# Changing a nanobody against a DUF1653 domain-containing protein

The target was a DUF1653 domain-containing protein from the Microgenomates group.

Target sequence: MKHKTQEELQKEVSNALGKVKVGELYVHYKHPDKYYVVEFVGVLENFEEVCVGYRALYGKGILWVRTLKDFMAKVEVEGKRVKRFSYVK

Starting nanobody, numbered sequentially along the chain: QVQLVESGGGLVQAGGSLRLSCTASGRTLSSYVFAWFRQAPGKEREFLATVDWSSDEPYYMDSVKGRFTISRDKGKNTVYLQMDSLKPEDTAVYYCTALNLKRPGEAYWGQGTQVTVSS

The two are predicted to dock like this:
């Protein structure tokens, strides 16, 4: 596993901040009645991988973490590609 | 089809209190959760608290728990944010939003109300 420089990591975080809106609302494609707020973008130390922290606005308010790749992924549903998380304007 | 109007903002000295109101107009609110956010200049929007309109169940971020209280009055179609022990760091535009639990992605935002806490 190659270690990234701080400049490389900063660039990846900056790119992620251009794709994911911190402080804004999202819904998951499987649970469209459940809202989340994105609270942070950060780097998972072990893998030097950018992650997104998002908090459930239901139940006990669990703070979830997922890699940027997984958060931004499209998934196939009935032959169509849909976003795993959709921005709520 | 929910319109929200925030009010109650203003200038207050540190240590003081202020109550914000968010009056909803439109159809039945029973499928909604109401939330308060704030945004200070140059900073990202910050989630603060929610209340479920039907159950009256509140939720608070740790940053405001114990100082802020969210509530609602069904008779007035209004959600409140009672803010106590205010600090200059609480200076921001405060926004109310209504989140539809039956139609995900359908969220409504107010225009915001300015709160300024002087030292």
């Amino acid at each position: 596993m190659k270690h990234k420089t701080q400049e490389e990591l900063q660039k990846e975080v900056s790119n992620a901040l251009g794709k994911v809106k911190v402080g804004e609302l999202y819904v998951h494609y499987k649970h469209p009645d459940k809202y989340y707020v994105v609270e942070f973008v950060g780097v998972l130390e072990n893998f030097e991988e950018v992650c997104v922290g998002y908090r459930a606005l239901y139940g006990k308010g669990i703070l979830w973490v997922r890699t940027l790749k997984d958060f931004m992924a499209k998934v196939e549903v009935e032959g169509k590609r849909v976003k795993r998380f959709s921005y709520v304007k | 089809q929910v319109q929200l109007v925030e009010s109650g903002g203003g200038l207050v000295q540190a240590g003081g209190s202020l109550r914000l109101s968010c009056t909803a107009s439109g159809r039945t609110l029973s499928s909604y959760v109401f939330a308060w956010f704030r945004q200070a200049p140059g900073k990202e929007r910050e989630f603060l608290a929610t209340v479920d309109w039907s159950s009256d169940e509140p939720y608070y971020m740790d940053s405001v728990k114990g100082r802020f209280t969210i509530s609602r009055d069904k008779g007035k179609n209004t959600v409140y944010l009672q803010m106590d022990s205010l600090k200059p760091e609480d200076t921001a535009v405060y926004y109310c939003t209504a989140l539809n639990l039956k139609r995900p992605g359908e969220a409504y935002w107010g225009q915001g109300t300015q709160v300024t806490v002087s030292s």

The structures and binding effects described here all came from computation, and none was measured.

## 1. R to K at position 103

The predicted effect of R to K at position 103 on binding was about neutral. In the binder's CDR3, R103 had only grazed target Y35, and lysine likewise just brushed target D33 and Y35. Elsewhere, binder E44 left target V22 and binder Y59 left target G61, at no evident cost. Keeping the charge at such a lightly engaged position probably made little difference. The starting design remained the template for the next change.

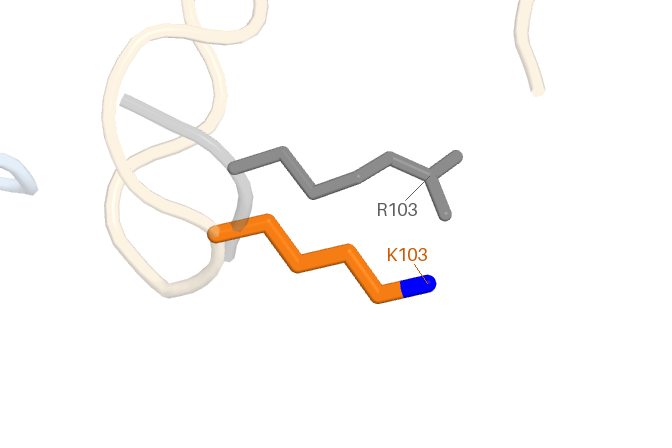
R to K at position 103, with the old side chain gray and the new one orange; target residues, blue in close-ups, were too distant to be drawn here. The close-ups each come from a single predicted structure, whose polar contacts are dashed; a bond that most other predictions lack is treated as absent in the text.

## 2. G to P at position 105

Given G to P at position 105, the model expected improved binding. In CDR3, G105 had offered a backbone hydrogen bond to target Y35. Proline gave that up and laid its ring against target V27, P32 and Y35. Binder F37 also moved from target L25 to V37, and binder Y59 lost its hydrogen bond to the target G61 backbone. The ring plausibly helped by covering a largely nonpolar patch while stiffening the loop. This mutant became the template.

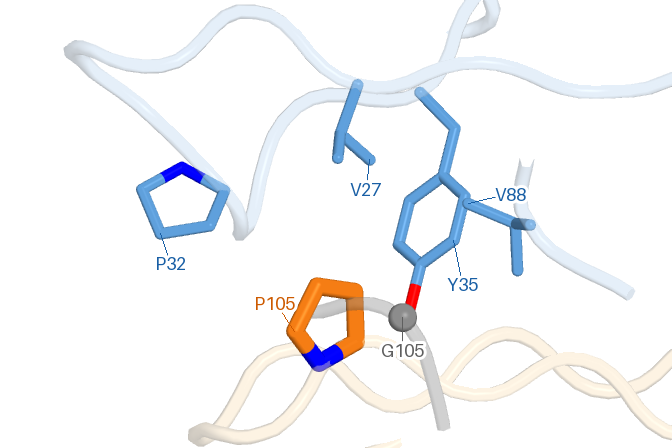
G to P at position 105, with target V27, P32, Y35 and V88.

## 3. L to I at position 99 and E to D at position 106

With L to I at position 99 and E to D at position 106, the complex was predicted to be far less stable. Within CDR3, L99 had rested against target Y35 and L57, while the E106 backbone hydrogen-bonded to target Y35. The mutant could not be placed reliably on the target, so there were no new contacts to read. Altered branching or the shorter acid might have disturbed the loop, but neither could be blamed alone. Both changes were dropped.

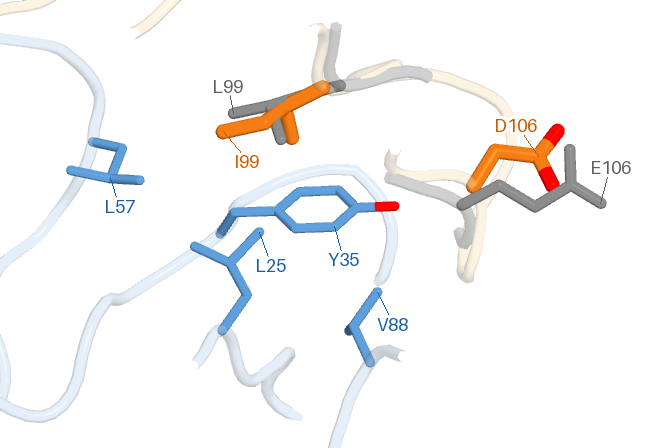
L to I at position 99 and E to D at position 106, with target L25, Y35, L57 and V88.

## 4. N to D at position 100

The computed effect of N to D at position 100 on binding was favorable. This CDR3 residue hydrogen-bonded to target Y35 through its backbone both before and after, so the contacts did not explain the gain. Aspartate has nearly the shape of asparagine, which left the added negative charge as a possible cause. D100 joined P105 in the template.

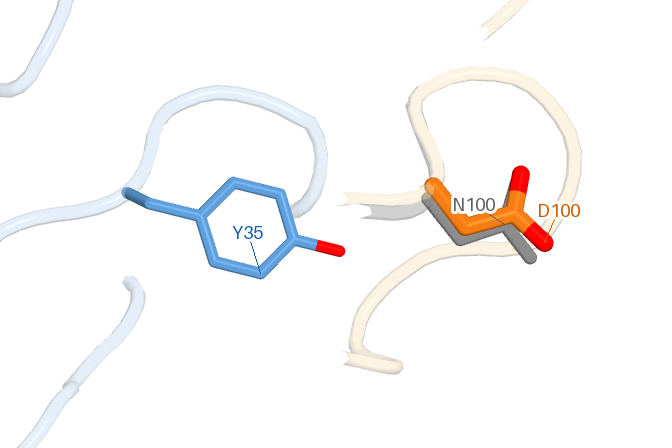
N to D at position 100, with target Y35.

## 5. L to G at position 101

Given L to G at position 101, the model expected greatly diminished binding. In CDR3, L101 had leaned on target Y35, whereas glycine only skimmed target P32, D33 and Y35. Nearby, binder P104 lost its hold on target P32 and D33. Binder F37 slid back to target L25, and binder R103 found a hydrogen bond to the target Y29 backbone. Glycine's flexibility may have let the loop slip out of shape, and the template kept leucine.

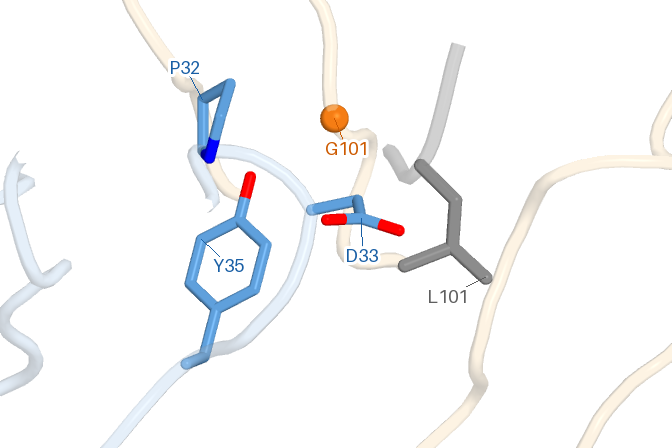
L to G at position 101, with target P32, D33 and Y35.

## 6. L to I at position 101

Once the binder acquired L to I at position 101, the modelled complex was less stable. Isoleucine lost leucine's packing against target Y35 and scarcely reached target D33. Binder P104 again left target P32 and D33, while binder P105 traded target V88, a contact in this template, for P32 and Y35. Equal hydrophobic bulk was apparently not enough, perhaps because branching next to the backbone changed the loop's shape. The change was discarded.

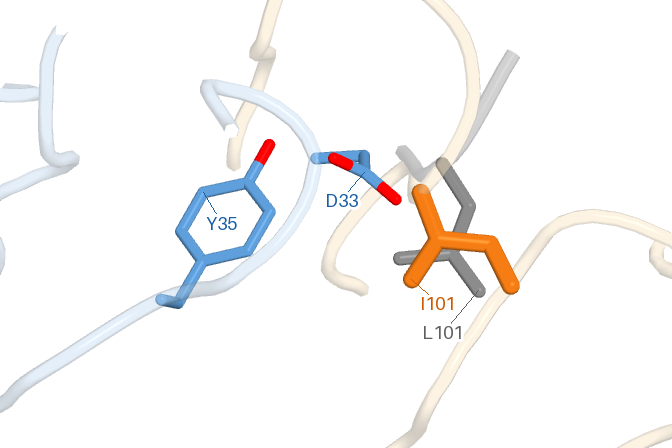
L to I at position 101, with target D33 and Y35.

## 7. L to A at position 101

The predicted effect of L to A at position 101 on binding was detrimental. Alanine sat against target D33 instead of Y35. Binder P104 came away from target P32 and D33, and binder R45 from target G23. New contacts, from binder T50 to target L57 and binder P105 to target P32 and Y35, did not compensate. This again suggested a rearranged loop, and the template stood.

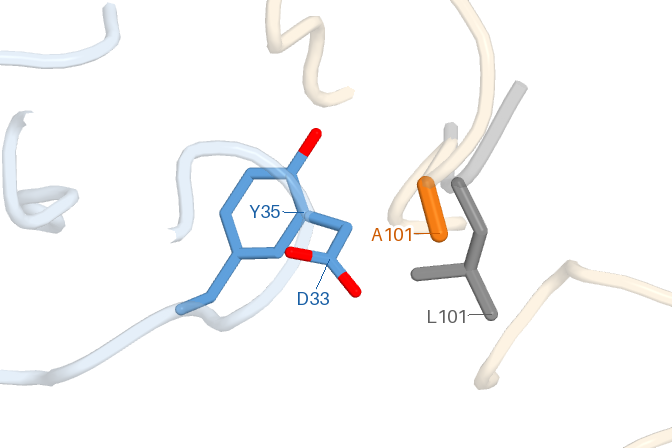
L to A at position 101, with target D33 and Y35.

## 8. Y to R at position 59

Given Y to R at position 59, the model expected diminished binding. The CDR2 tyrosine had lain against target K60 and G61, whereas arginine settled on target Y58 and G59. Among other shifts, binder F47 lost target R55 and binder L99 lost target L57. A flexible cation probably suited the neighborhood of target R55 and K60 less well than an aromatic ring. The template kept Y59.

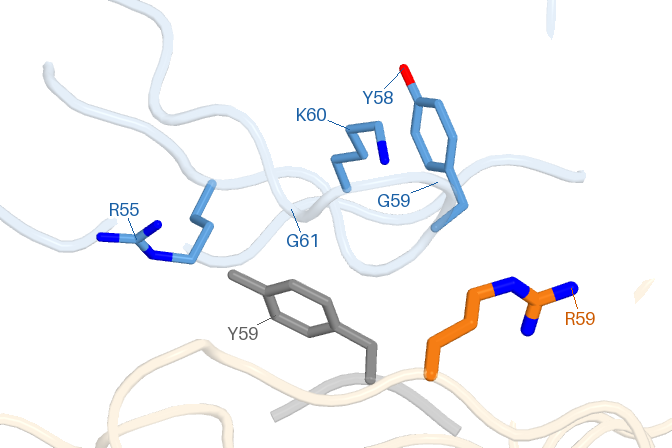
Y to R at position 59, with target R55, Y58, G59, K60 and G61.

## 9. P to V at position 105

With P to V at position 105, the complex was predicted to be much less stable. The template's proline had nestled against target V27 and V88, but the valine mutant gave no trustworthy binding arrangement. Since valine is also small and nonpolar, proline's ring shape and backbone constraint seemed to matter more than hydrophobicity alone. Proline stayed.

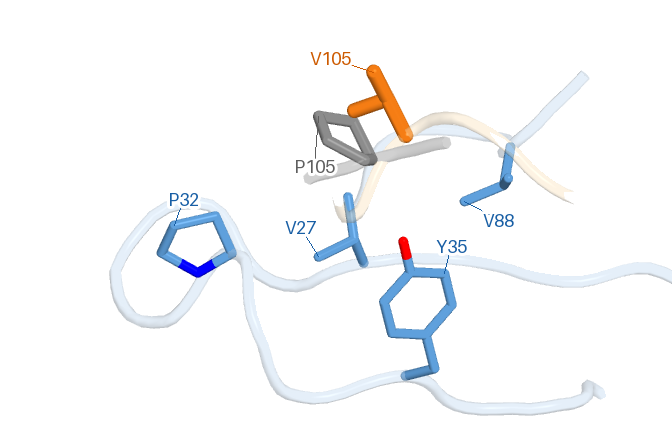
P to V at position 105, with target V27, P32, Y35 and V88.

## 10. P to A at position 105 and E to D at position 106

The computed effect of P to A at position 105 with E to D at position 106 was strongly detrimental. Binder P105 had contacted target V27 and V88, and the binder E106 backbone had bonded to target Y35. The mutant's placement was too uncertain to interpret. Losing the ring was a plausible cause, but binder D106 had also appeared in mutant 3, and the two effects could not be separated. Neither change was kept.

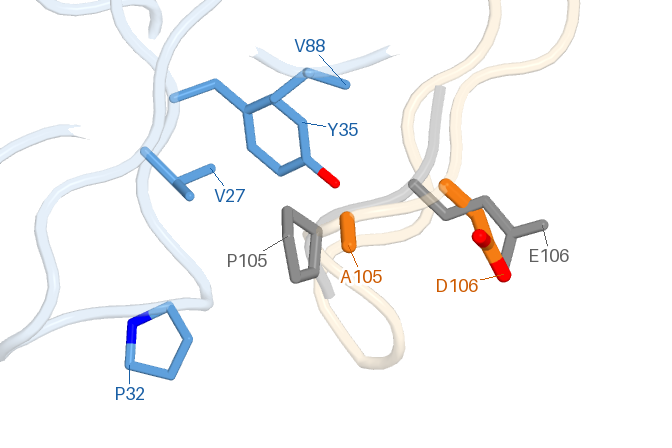
P to A at position 105 and E to D at position 106, with target V27, P32, Y35 and V88.

## 11. T to D at position 50

Given T to D at position 50, the model expected sharply diminished binding. In CDR2, T50 had made only glancing contact with target L57, yet with aspartate no convincing complex emerged. That light contact alone did not explain so large a loss. A charge beside a leucine may have been costly to strip of water. The template retained threonine.

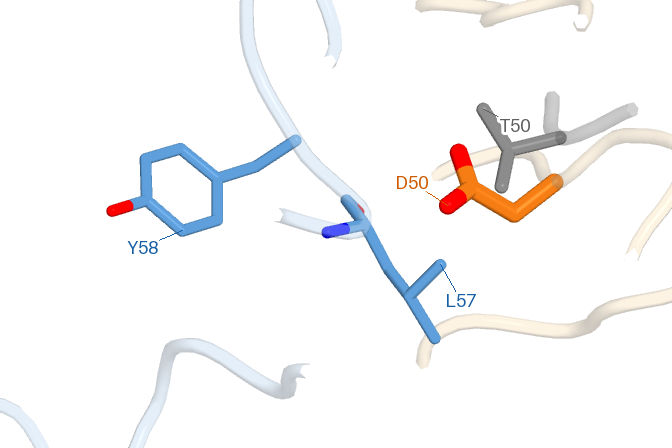
T to D at position 50, with target L57 and Y58.

## 12. R to K at position 103 and E to Q at position 106

Once the binder acquired R to K at position 103 and E to Q at position 106, the modelled complex was more stable. Position 103 had no lasting target contact with either side chain, and binder Q106 preserved the backbone hydrogen bond to target Y35. In the binder's framework, W109 gained a hydrogen bond to the target K89 backbone.

The lysine had been neutral in mutant 1, hinting that removing the charge at 106 helped. That was a different template, however, so the credit belonged to the pair. Both changes were carried forward.

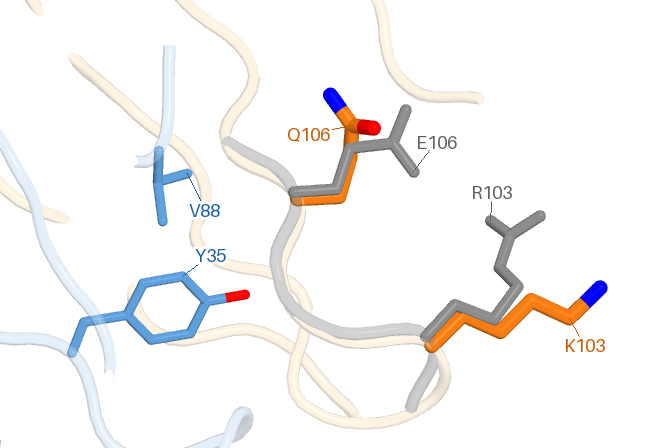
R to K at position 103 and E to Q at position 106, with target Y35 and V88.

## 13. L to P at position 101

The predicted effect of L to P at position 101 on binding was roughly neutral. Leucine had packed against target D33 and Y35 in this template, while proline merely grazed D33. Binder P104 lost target P32 and D33, but binder K103 and P105 both picked up target P32, and P105 also reached target Y35.

Similar losses had accompanied the poorer glycine, isoleucine and alanine mutants on the previous template, so those contacts could not be the whole explanation. Proline may have supported an equally workable loop shape. With no clear gain, leucine stayed.

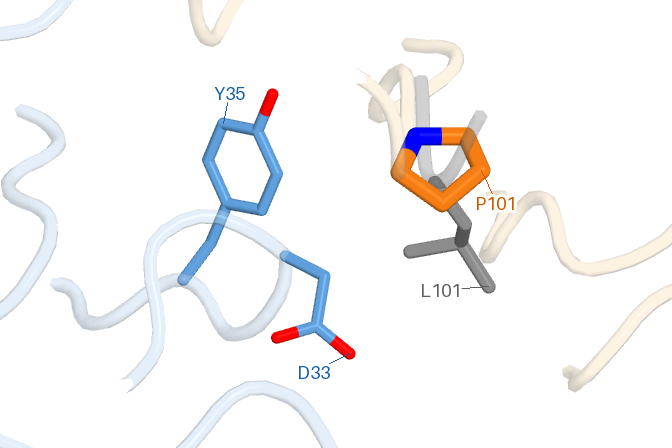
L to P at position 101, with target D33 and Y35.

## 14. P to R at position 104

Given P to R at position 104, the model expected much weaker binding. This CDR3 proline had fitted against target P32 and D33. Arginine only brushed target Y35 and formed no salt bridge with target D33, although binder P105 gained target P32. A compact, rigid residue probably matched this target loop better than a long, charged one. The change was dropped.

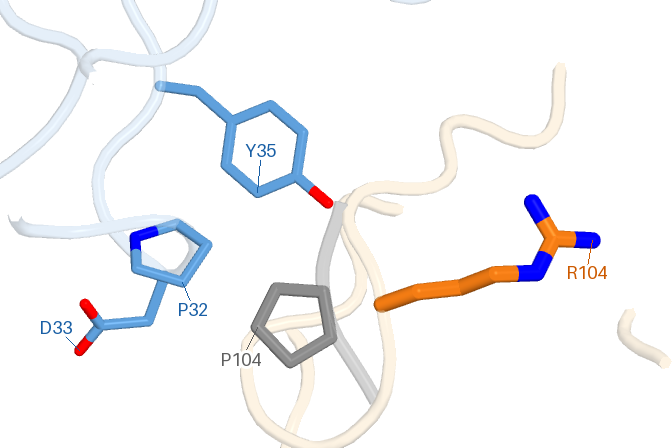
P to R at position 104, with target P32, D33 and Y35.

## 15. T to S at position 28

With T to S at position 28, the complex was predicted to be about as stable as before. Neither residue at this CDR1 position kept up any contact with the target, so the missing methyl group presumably mattered little. The template was unchanged.

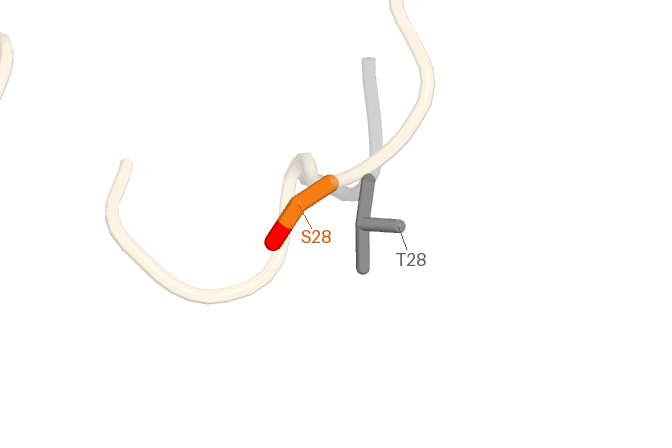
T to S at position 28, with no target residue near enough to be drawn.

## 16. P to L at position 104 and A to W at position 107

The computed effect of P to L at position 104 with A to W at position 107 was severely detrimental. Binder P104 had met target P32 and D33, and binder A107 had lightly touched target L25 and V88. Neither larger replacement held a contact, and the nanobody shifted on the target. Binder E44, R45 and F47 lost their packing against target V22, G23 and R55, respectively, while binder Y59 gained target L57. Extra bulk or lost rigidity in CDR3 could have been responsible. Neither change was adopted.

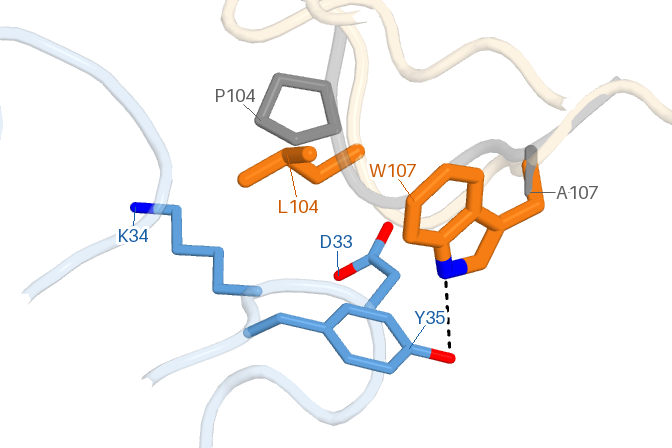
P to L at position 104 and A to W at position 107, with the old binder laid onto the new pose and target D33, K34 and Y35 shown.

## What the predictions favored

The best design was mutant 12, predicted to bind far better than the starting nanobody. It carried N to D at position 100, R to K at position 103, G to P at position 105 and E to Q at position 106.

Final sequence: QVQLVESGGGLVQAGGSLRLSCTASGRTLSSYVFAWFRQAPGKEREFLATVDWSSDEPYYMDSVKGRFTISRDKGKNTVYLQMDSLKPEDTAVYYCTALDLKKPPQAYWGQGTQVTVSS

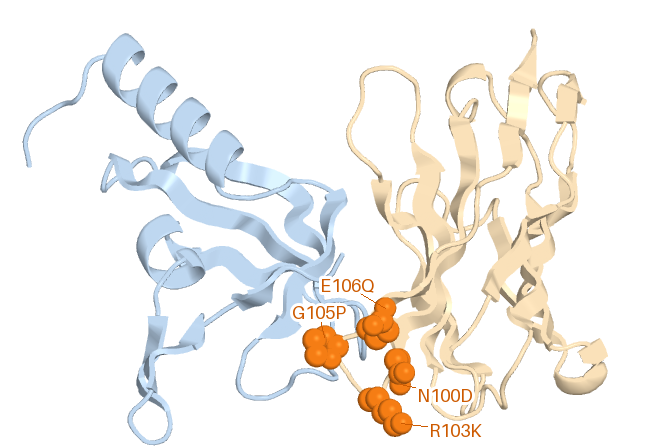
The whole final complex, with the target pale blue, the binder pale orange and the side chains that differ from the start as orange spheres.

The predictions favored a well-defined CDR3 shape around target Y35. Binder L99 and L101 packed against that ring, while the backbones of binder D100 and Q106 hydrogen-bonded to it. Proline was preferred at both 104, against target P32 and D33, and 105, against target V27 and V88. Position 101 accepted leucine or proline, and position 100 preferred aspartate to asparagine.

Outside CDR3, the binder's aromatic Y59 hydrogen-bonded to target R55 and lay against target K60 and G61. The framework carried much of the remaining interface, though no changes were tried there. Binder F37, F47 and W109 covered a hydrophobic surface of target L25, V37 and L57, and binder R45 formed a salt bridge with target E24. Binder E44 and M61 rested on target V22 and R55, respectively.

The predictions disfavored aspartate at binder position 50, arginine at 59 or 104, valine at 105, and glycine, alanine or isoleucine at 101. They also went against D106 paired with I99 or A105, and L104 paired with W107.